Engineer: The starting design is an antibody Fv against a rhodanese-like domain-containing protein from Gammaproteobacteria.

Target: MSKYVFYIILEKLNIRFKQSMIKKLLFFVLCAMATTACAEQTSPQKTSVQTVQANEQGIWIDVRTADEYNNGHLPQAVNITHTQIAEQISQIAPDKNQAIHLYCQSGRRAEIARNVLLEMRYDNVTNHGGYADVLKNQAK

Starting design: VH: EVQLVESGGGLVQPGGSLRLSCAASGFTVSEYLMSWVRQAPGKGLEWVASISPKYDDIDYADSVKGRFTISADTSKNTAYLQMNSLRAEDTAVYYCARYNLYLTALELWGQGTLVTVSS VL: DIQMTQSPSSLSASVGDRVTITCRASQDVKIVLAWYQQKPGKAPKLLIYSYRNLQSGVPSRFSGSGSGTDFTLTISSLQPEDFATYYCQQAFSDSWTFGQGTKVEIK

Predicted complex (target, then binder):
């Protein structure tokens, strides 16, 4: 039930997302499948059509405690507790349109964090639920 | 119909034990964060414990840590509060409540069950 | 723990009066503040969630407002069924706390 209600809310929030952001995200996913492409950006030789922004994959934030994070977390996730995210998010995501991906132990703290960020006018924030659920989805 | 029904309250001596039950109907307990909130006679509300059964994610109030255990049985669609080492200050009506993740609030409450700890 | 302090502890009012109840948190709870109504012998009932949003079925005479530490519940025109005790509650932290309650009585 709660996952179905969450899906309906995401569909309504889809109206707020600009179509260009979704298309840019799909293009970035294709670039991310070639993991060596991130390593090649150490050379500033060419600034042509290949300057697709790496941050369009989004920023992953584990909003659990530091102890929970240290006992196991997504490799790409930074740790900012849900109680500190309002004060720290601008350092990580100064662009309010940046895709932000949240998870915690069960989804509760991540939903609080999402609501806090929405009040701060971040318009592209997703609650992915619990760490175990995110691990299952990432293992593909 | 969506509802919560508490049971298991009664009179118990200090140091005794009691198990409260919270039977849910109209929804699946394992999909929600379930909470116990108590109210001493003539007093305000005090949160006691919460469980998200799907993730086995549990929090306790400091006043009950080590004495109370919250649990859930998905096959019976029921949450429980095992209360051990009971004290006079544990005397209260105990409410079971369902947390709504998106409202960030306790949206559905049972009728309560009275626990009296007295010699 | 985050302490929640309500003001006043009780008040007397007449039908039709505008009633305001305040809730102060000892730490910033952002938007995670709920208001509950409780009548004698009954369970609490959710009125306001996320400090300002009305729960389904709650009359529009109820409203919530505030910021991080200071919150207000307003009843714009008190009705006979509104004589009850009102509680604020934060669920921002992992240890939830309620205010001590505000009893609204008939004058």
């Amino acid at each position: 039930m709660s996952k179905y209600v969450f899906y309906i809310i995401l569909e309504k929030l889809n109206i707020r997302f600009k179509q260009s952001m979704i298309k840019k995200l799909l293009f970035f996913v294709l670039c991310a499948m070639a993991t060596t492409a991130c390593a090649e950006q150490t050379s500033p030789q060419k600034t042509s059509v290949q300057t697709v922004q790496a941050n369009e994959q989004g920023i992953w934030i584990d909003v659990r405690t530091a102890d929970e994070y240290n006992n196991g977390h997504l490799p790409q996730a930074v740790n900012i507790t849900h109680t500190q995210i309002a004060e720290q998010i601008s350092q990580i995501a100064p662009d309010k349109n940046q895709a932000i991906h949240l998870y915690c132990q069960s989804g509760r703290r991540a939903e609080i964090a999402r609501n806090v960020l929405l009040e701060m006018r971040y318009d592209n924030v997703t609650n992915h639920g619990g760490y175990a659920d995110v691990l299952k989805n990432q293992a593909k | 119909e969506v509802q919560l029904v508490e049971s298991g309250g009664g009179l118990v001596q200090p140091g005794g034990s009691l198990r409260l039950s919270c039977a849910a109907s109209g929804f699946t307990v394992s999909e929600y964060l379930m909470s116990w909130v108590r109210q001493a006679p003539g007093k305000g509300l005090e949160w006691v414990a919460s469980i998200s059964p799907k993730y086995d994610d549990i929090d306790y109030a400091d006043s009950v840590k080590g004495r109370f255990t919250i649990s859930a049985d998905t096959s019976k669609n029921t949450a429980y509060l095992q209360m051990n080492s009971l004290r006079a200050e544990d005397t209260a009506v105990y409410y079971c409540a369902r947390y709504n993740l998106y409202l960030t609030a306790l949206e559905l409450w049972g009728q309560g069950t009275l626990v009296t700890v007295s010699s | 723990d985050i302490q929640m302090t309500q003001s006043p502890s009780s008040l007397s009012a007449s039908v039709g009066d505008r009633v305001t109840i305040t809730c102060r948190a000892s730490q910033d709870v952002k938007i995670v503040l709920a208001w509950y109504q409780q009548k004698p012998g009954k369970a609490p009932k959710l009125l306001i969630y996320s400090y300002r949003n009305l729960q389904s079925g709650v009359p529009s005479r109820f409203s919530g407002s505030g910021s991080g530490t200071d919150f207000t519940l307003t009843i714009s025109s008190l009705q006979p069924e509104d004589f009850a005790t009102y509680y604020c509650q934060q669920a921002f932290s992992d240890s939830w706390t309620f205010g001590q309650g505000t009893k609204v009585e008939i004058k």

How does it sit?

Analyst: Numbering sequentially along each chain, heavy Leu33, Tyr99 and Leu101 surround target Arg108, which forms a salt bridge with light Asp94. Heavy Tyr55 and Asp57 hydrogen-bond to target Asp133 and Ser106, respectively. Light Phe92 rests on target Thr83 and Ile112, while light Lys30 and Arg52 pair with target Glu87 and Glu119. All structures and binding changes here are computed predictions, not measurements.

Engineer: The first round combines heavy Leu33Gln, which replaces a side chain lying against target Arg108, with heavy Thr104Leu in CDR-H3, where threonine grazes target Ile112 and Asn115. What happens?

Analyst: The pair outperforms the start in silico and becomes the parent. The pose shifts, heavy Gln33 only brushes target Arg108, and light Ala91 loses its backbone hydrogen bond to that arginine. Heavy Leu104 settles against target Glu111 and Asn115, perhaps covering the helix better than the shorter threonine.

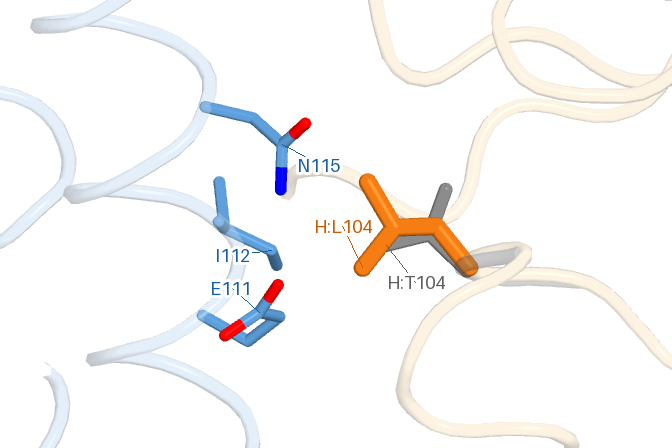
Heavy Thr104Leu near target Glu111, Ile112 and Asn115, with the old side chain gray, the new one orange and target residues blue. Dashes in these pictures mark polar contacts in a single prediction; only those that persist from model to model count as bonds in the text.

Engineer: What about heavy Tyr102Phe with light Phe92Ser? The tyrosine leans on target Glu111. The phenylalanine covers target Thr83 and Ile112, and its backbone hydrogen-bonds to target His82.

Analyst: This is a far poorer predicted binder, with no reliable placement on the target. Removing the light-chain ring may expose a hydrophobic patch, though either swap could be responsible.

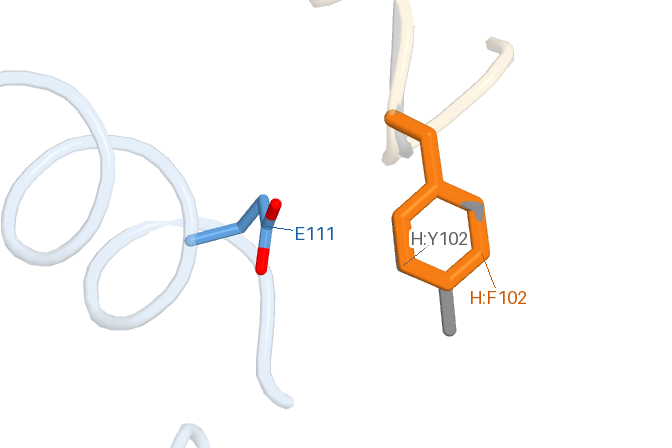
Heavy Tyr102Phe beside target Glu111, overlaid on the parent's pose.

Engineer: Suppose light Phe92Leu comes with light Lys30Ser, whose lysine lies against target Val116 in the parent?

Analyst: That is computed to be strongly unfavorable, again without a dependable pose. Both rounds that remove light Phe92 fare badly, suggesting that even hydrophobic leucine cannot replace its broad ring, but neither tests it alone.

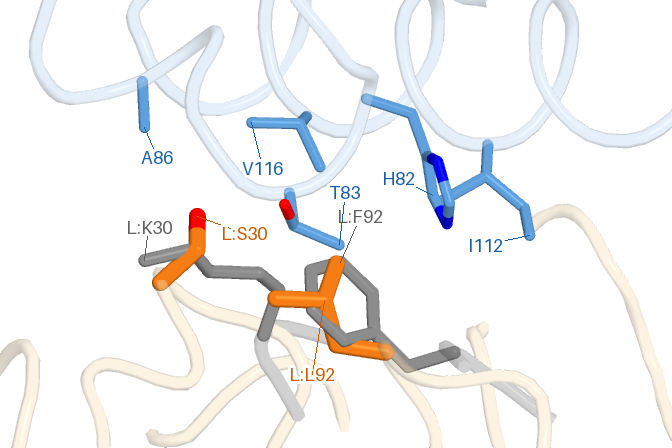
Light Phe92Leu and Lys30Ser near target His82, Thr83, Ile112 and Val116.

Engineer: Heavy Ile58 in CDR-H2 has no consistent target contact, and heavy Tyr102 touches target Glu111. How do heavy Ile58Glu and Tyr102Leu fare?

Analyst: They underperform the parent in silico. Heavy Glu58 stays clear of the target, while heavy Leu102 meets target Ile9 and Lys12, outside the main site. That contact evidently does not compensate for whatever is lost.

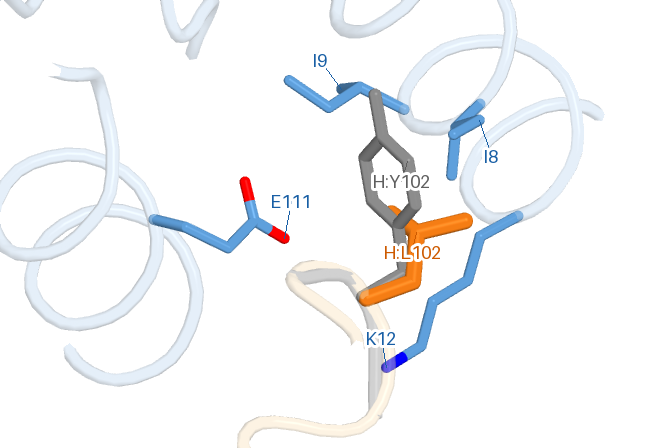
Heavy Tyr102Leu with target Ile9, Lys12 and Glu111.

Engineer: And heavy Ser52Thr with light Asp94Tyr? The serine skims target Ser106, and the aspartate pairs with target Arg108.

Analyst: The result is a much poorer predicted binder. Heavy Thr52 presses on target Ser106, and light Tyr94 lies against target His82 and Arg109. A neutral ring cannot replace the salt bridge, a likely cost, though crowding by the threonine may contribute.

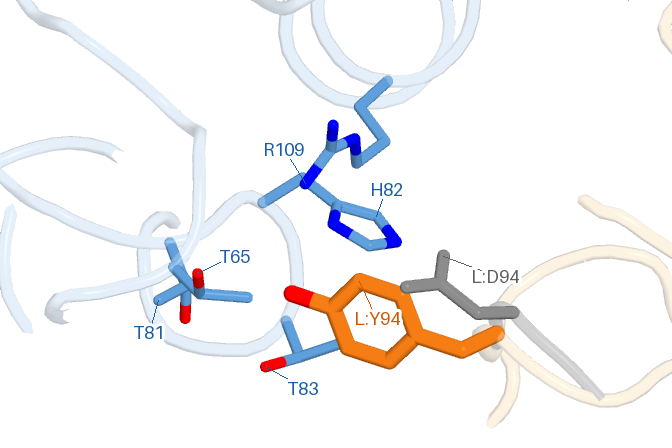
Light Asp94Tyr near target His82, Thr83 and Arg109.

Engineer: What if heavy Ile58Ala, away from the target, accompanies heavy Tyr102Gly, removing the ring beside target Glu111?

Analyst: The combination is computed to be unfavorable. Neither new residue holds a contact, although in the shifted pose heavy Lys54 pairs with target Asp133 and heavy Tyr55 hydrogen-bonds to the backbone of target Gly130. Glycine may loosen CDR-H3, or the isoleucine may support CDR-H2.

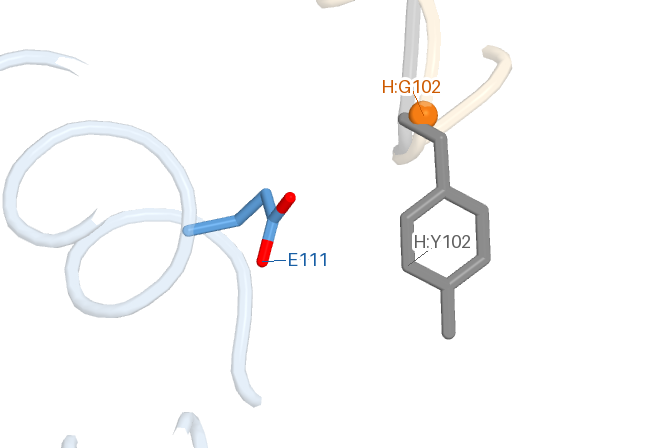
Heavy Tyr102Gly beside target Glu111.

Engineer: Heavy Tyr102Lys changes that same neighbor of target Glu111, alongside light Ser93Thr, where serine just reaches target Arg108. How does that compare?

Analyst: It is a better predicted binder, and both swaps join the parent. The pose moves, yet heavy Lys102 and light Thr93 only graze those respective residues. A positive charge may suit the nearby glutamate, but no salt bridge appears, so the contacts leave the gain unexplained.

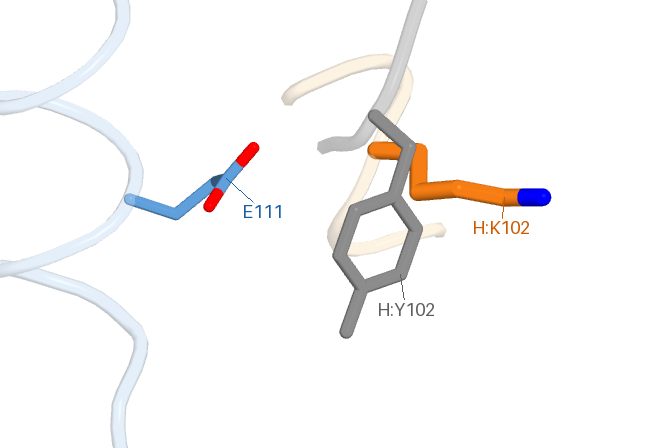
Heavy Tyr102Lys beside target Glu111.

Engineer: Next come heavy Leu101Gln, where leucine lies across target Arg108 and Glu111, and light Ala91Leu, where alanine brushes target Ile112.

Analyst: Together they outperform the parent in silico and are carried forward. Heavy Gln101 keeps the leucine's contacts, adds target Gly107 and hydrogen-bonds to the backbone of target Arg108. Light Leu91 still only skims target Ile112. A closer fit at the start of the helix may help, but the credit cannot be divided.

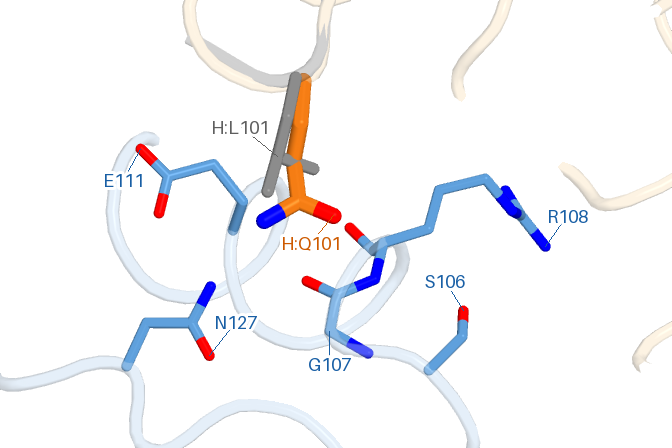
Heavy Leu101Gln near target Gly107, Arg108 and Glu111.

Engineer: What do heavy Tyr99Trp and Leu104Trp do? The tyrosine flanks target Arg108, and the leucine covers target Glu111, Ile112 and Asn115.

Analyst: They are computed to be highly unfavorable, and no convincing pose emerges. Two bulky indoles probably overfill the space between CDR-H3 and the helix.

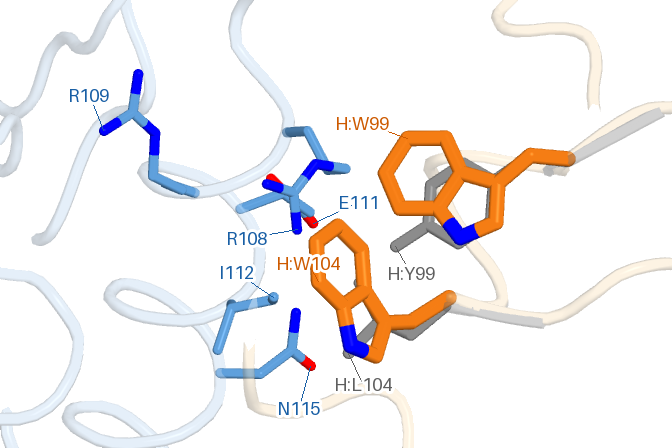
Heavy Leu104Trp and Tyr99Trp near target Arg108, Glu111, Ile112 and Asn115, overlaid on the parent's pose.

Engineer: Consider heavy Gln33Glu with light Tyr51His. The glutamine grazes target Arg108, and the tyrosine now hydrogen-bonds to target Glu119.

Analyst: Predicted binding is about the same, so the parent stays. Heavy Glu33 forms a salt bridge with target Arg108, while light His51 loses steady contact. The effects may cancel, or both may be small.

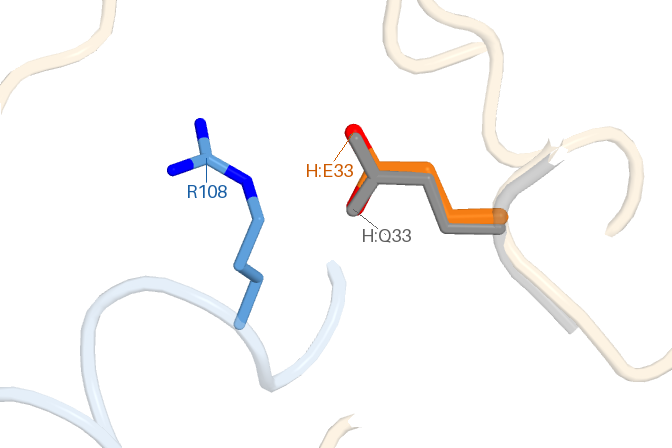
Heavy Gln33Glu beside target Arg108.

Engineer: How about heavy Gln101Ile and light Tyr51Arg, replacing side chains that hydrogen-bond to the target Arg108 backbone and target Glu119, respectively?

Analyst: In silico, the variant roughly matches the parent, which stands. Heavy Ile101 keeps the packing on target Gly107, Arg108 and Glu111 without the hydrogen bond, and light Arg51 forms a salt bridge with target Glu119. Shape may matter more than that bond at heavy 101, unless the arginine offsets its loss.

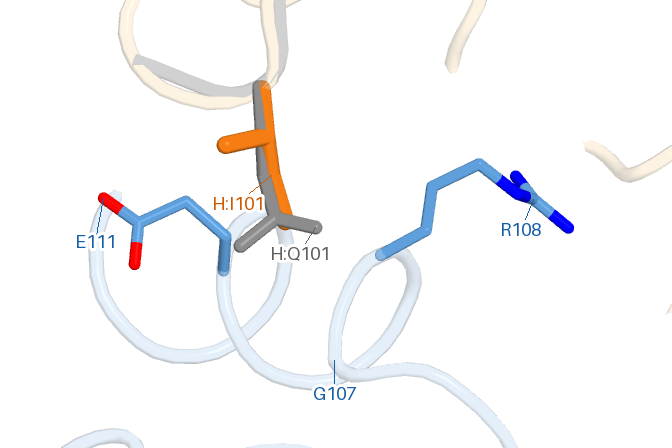
Heavy Gln101Ile near target Gly107, Arg108 and Glu111.

Engineer: Heavy Tyr99 rests on target Arg108, and light Ile31 on target Glu119. What follows from heavy Tyr99Asp with light Ile31Tyr?

Analyst: A poorer predicted binder. Heavy Asp99 pairs with target Arg108, and light Tyr31 lies on target Ile112 and Asn115, hydrogen-bonding to the latter. But the pose shifts: heavy Asp59 loses its salt bridge to target Arg108, and heavy Gln101 its hydrogen bond. Heavy Asp57 leaves target Ser106 to pair with target Arg109, near the like-charged target Glu68. The new bonds seem to displace existing ones.

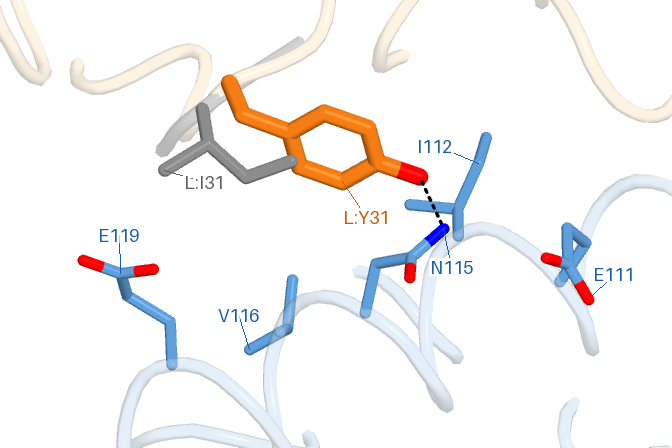
Light Ile31Tyr near target Ile112, Asn115 and Glu119.

Engineer: And heavy Tyr55Val with light Tyr51Ala? The heavy tyrosine covers target Gln105 and Ser106 and hydrogen-bonds to target Asp133, while the light one bonds to target Glu119.

Analyst: The pair is computed to be about neutral and is not kept. Heavy Val55 still touches target Gln105 and Ser106, and light Ala51 has no lasting contact. Both hydrogen bonds appear dispensable, perhaps because water can replace them.

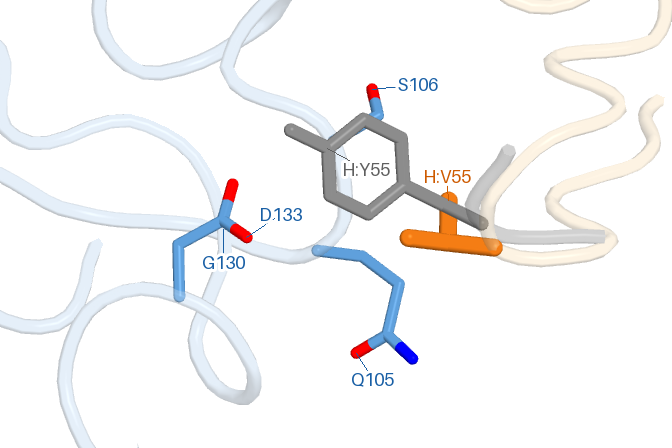
Heavy Tyr55Val near target Gln105, Ser106 and Asp133.

Engineer: What about heavy Ser52Pro and light Leu91His, where the old residues lightly touch target Ser106 and Ile112, respectively?

Analyst: This variant underperforms in silico. Heavy Pro52 presses on target Ser106, and light His91 brushes target Arg108 and Ile112. Heavy Gln101 gains a hydrogen bond to the target Gly107 backbone, but heavy Asp57 again trades target Ser106 for Arg109, close to target Glu68. Like threonine, proline may crowd CDR-H2, though the histidine could also be costly.

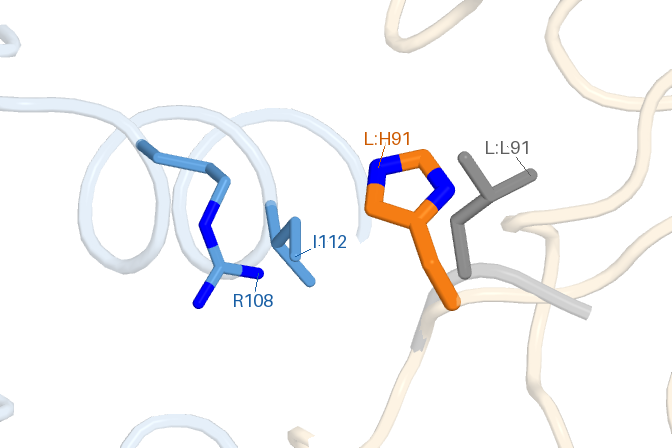
Light Leu91His near target Arg108 and Ile112.

Engineer: Which design comes out best?

Analyst: The parent from round eight, carrying heavy Leu33Gln, Leu101Gln, Tyr102Lys and Thr104Leu with light Ala91Leu and Ser93Thr. It is a far better predicted binder than the start, with a confidently modelled interface.

Final design: VH: EVQLVESGGGLVQPGGSLRLSCAASGFTVSEYQMSWVRQAPGKGLEWVASISPKYDDIDYADSVKGRFTISADTSKNTAYLQMNSLRAEDTAVYYCARYNQKLLALELWGQGTLVTVSS VL: DIQMTQSPSSLSASVGDRVTITCRASQDVKIVLAWYQQKPGKAPKLLIYSYRNLQSGVPSRFSGSGSGTDFTLTISSLQPEDFATYYCQQLFTDSWTFGQGTKVEIK

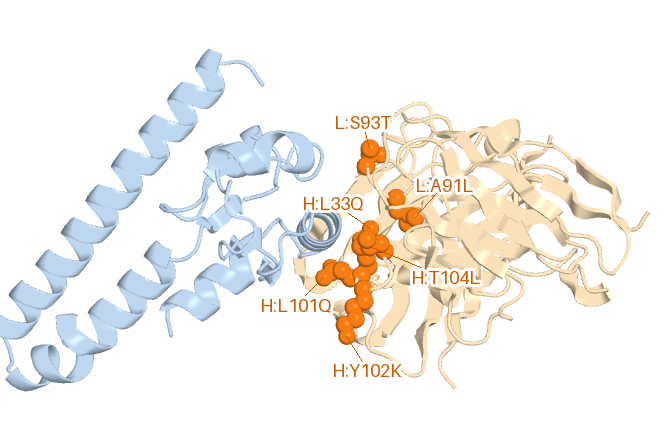
The final complex, with the target pale blue, the binder pale orange and side chains that differ from the start as orange spheres.

Engineer: So what does this target want from a binder?

Analyst: With the caveat that every swap comes paired, the predictions favor surrounding target Arg108 with acids at heavy 59 and light 94 and tyrosine at heavy 99. They favor medium-sized side chains along the helix, glutamine or isoleucine at heavy 101 and leucine at heavy 104, plus phenylalanine at light 92 over target Thr83 and Ile112. Positive charges at light 30 and 52 complement target Glu87 and Glu119, and lysine is tolerated at heavy 102. Light 51 and heavy 55 look forgiving. The predictions argue against shrinking light Phe92, removing the charge of light Asp94, enlarging heavy Ser52, filling CDR-H3 with tryptophans, or adding salt bridges that displace existing contacts.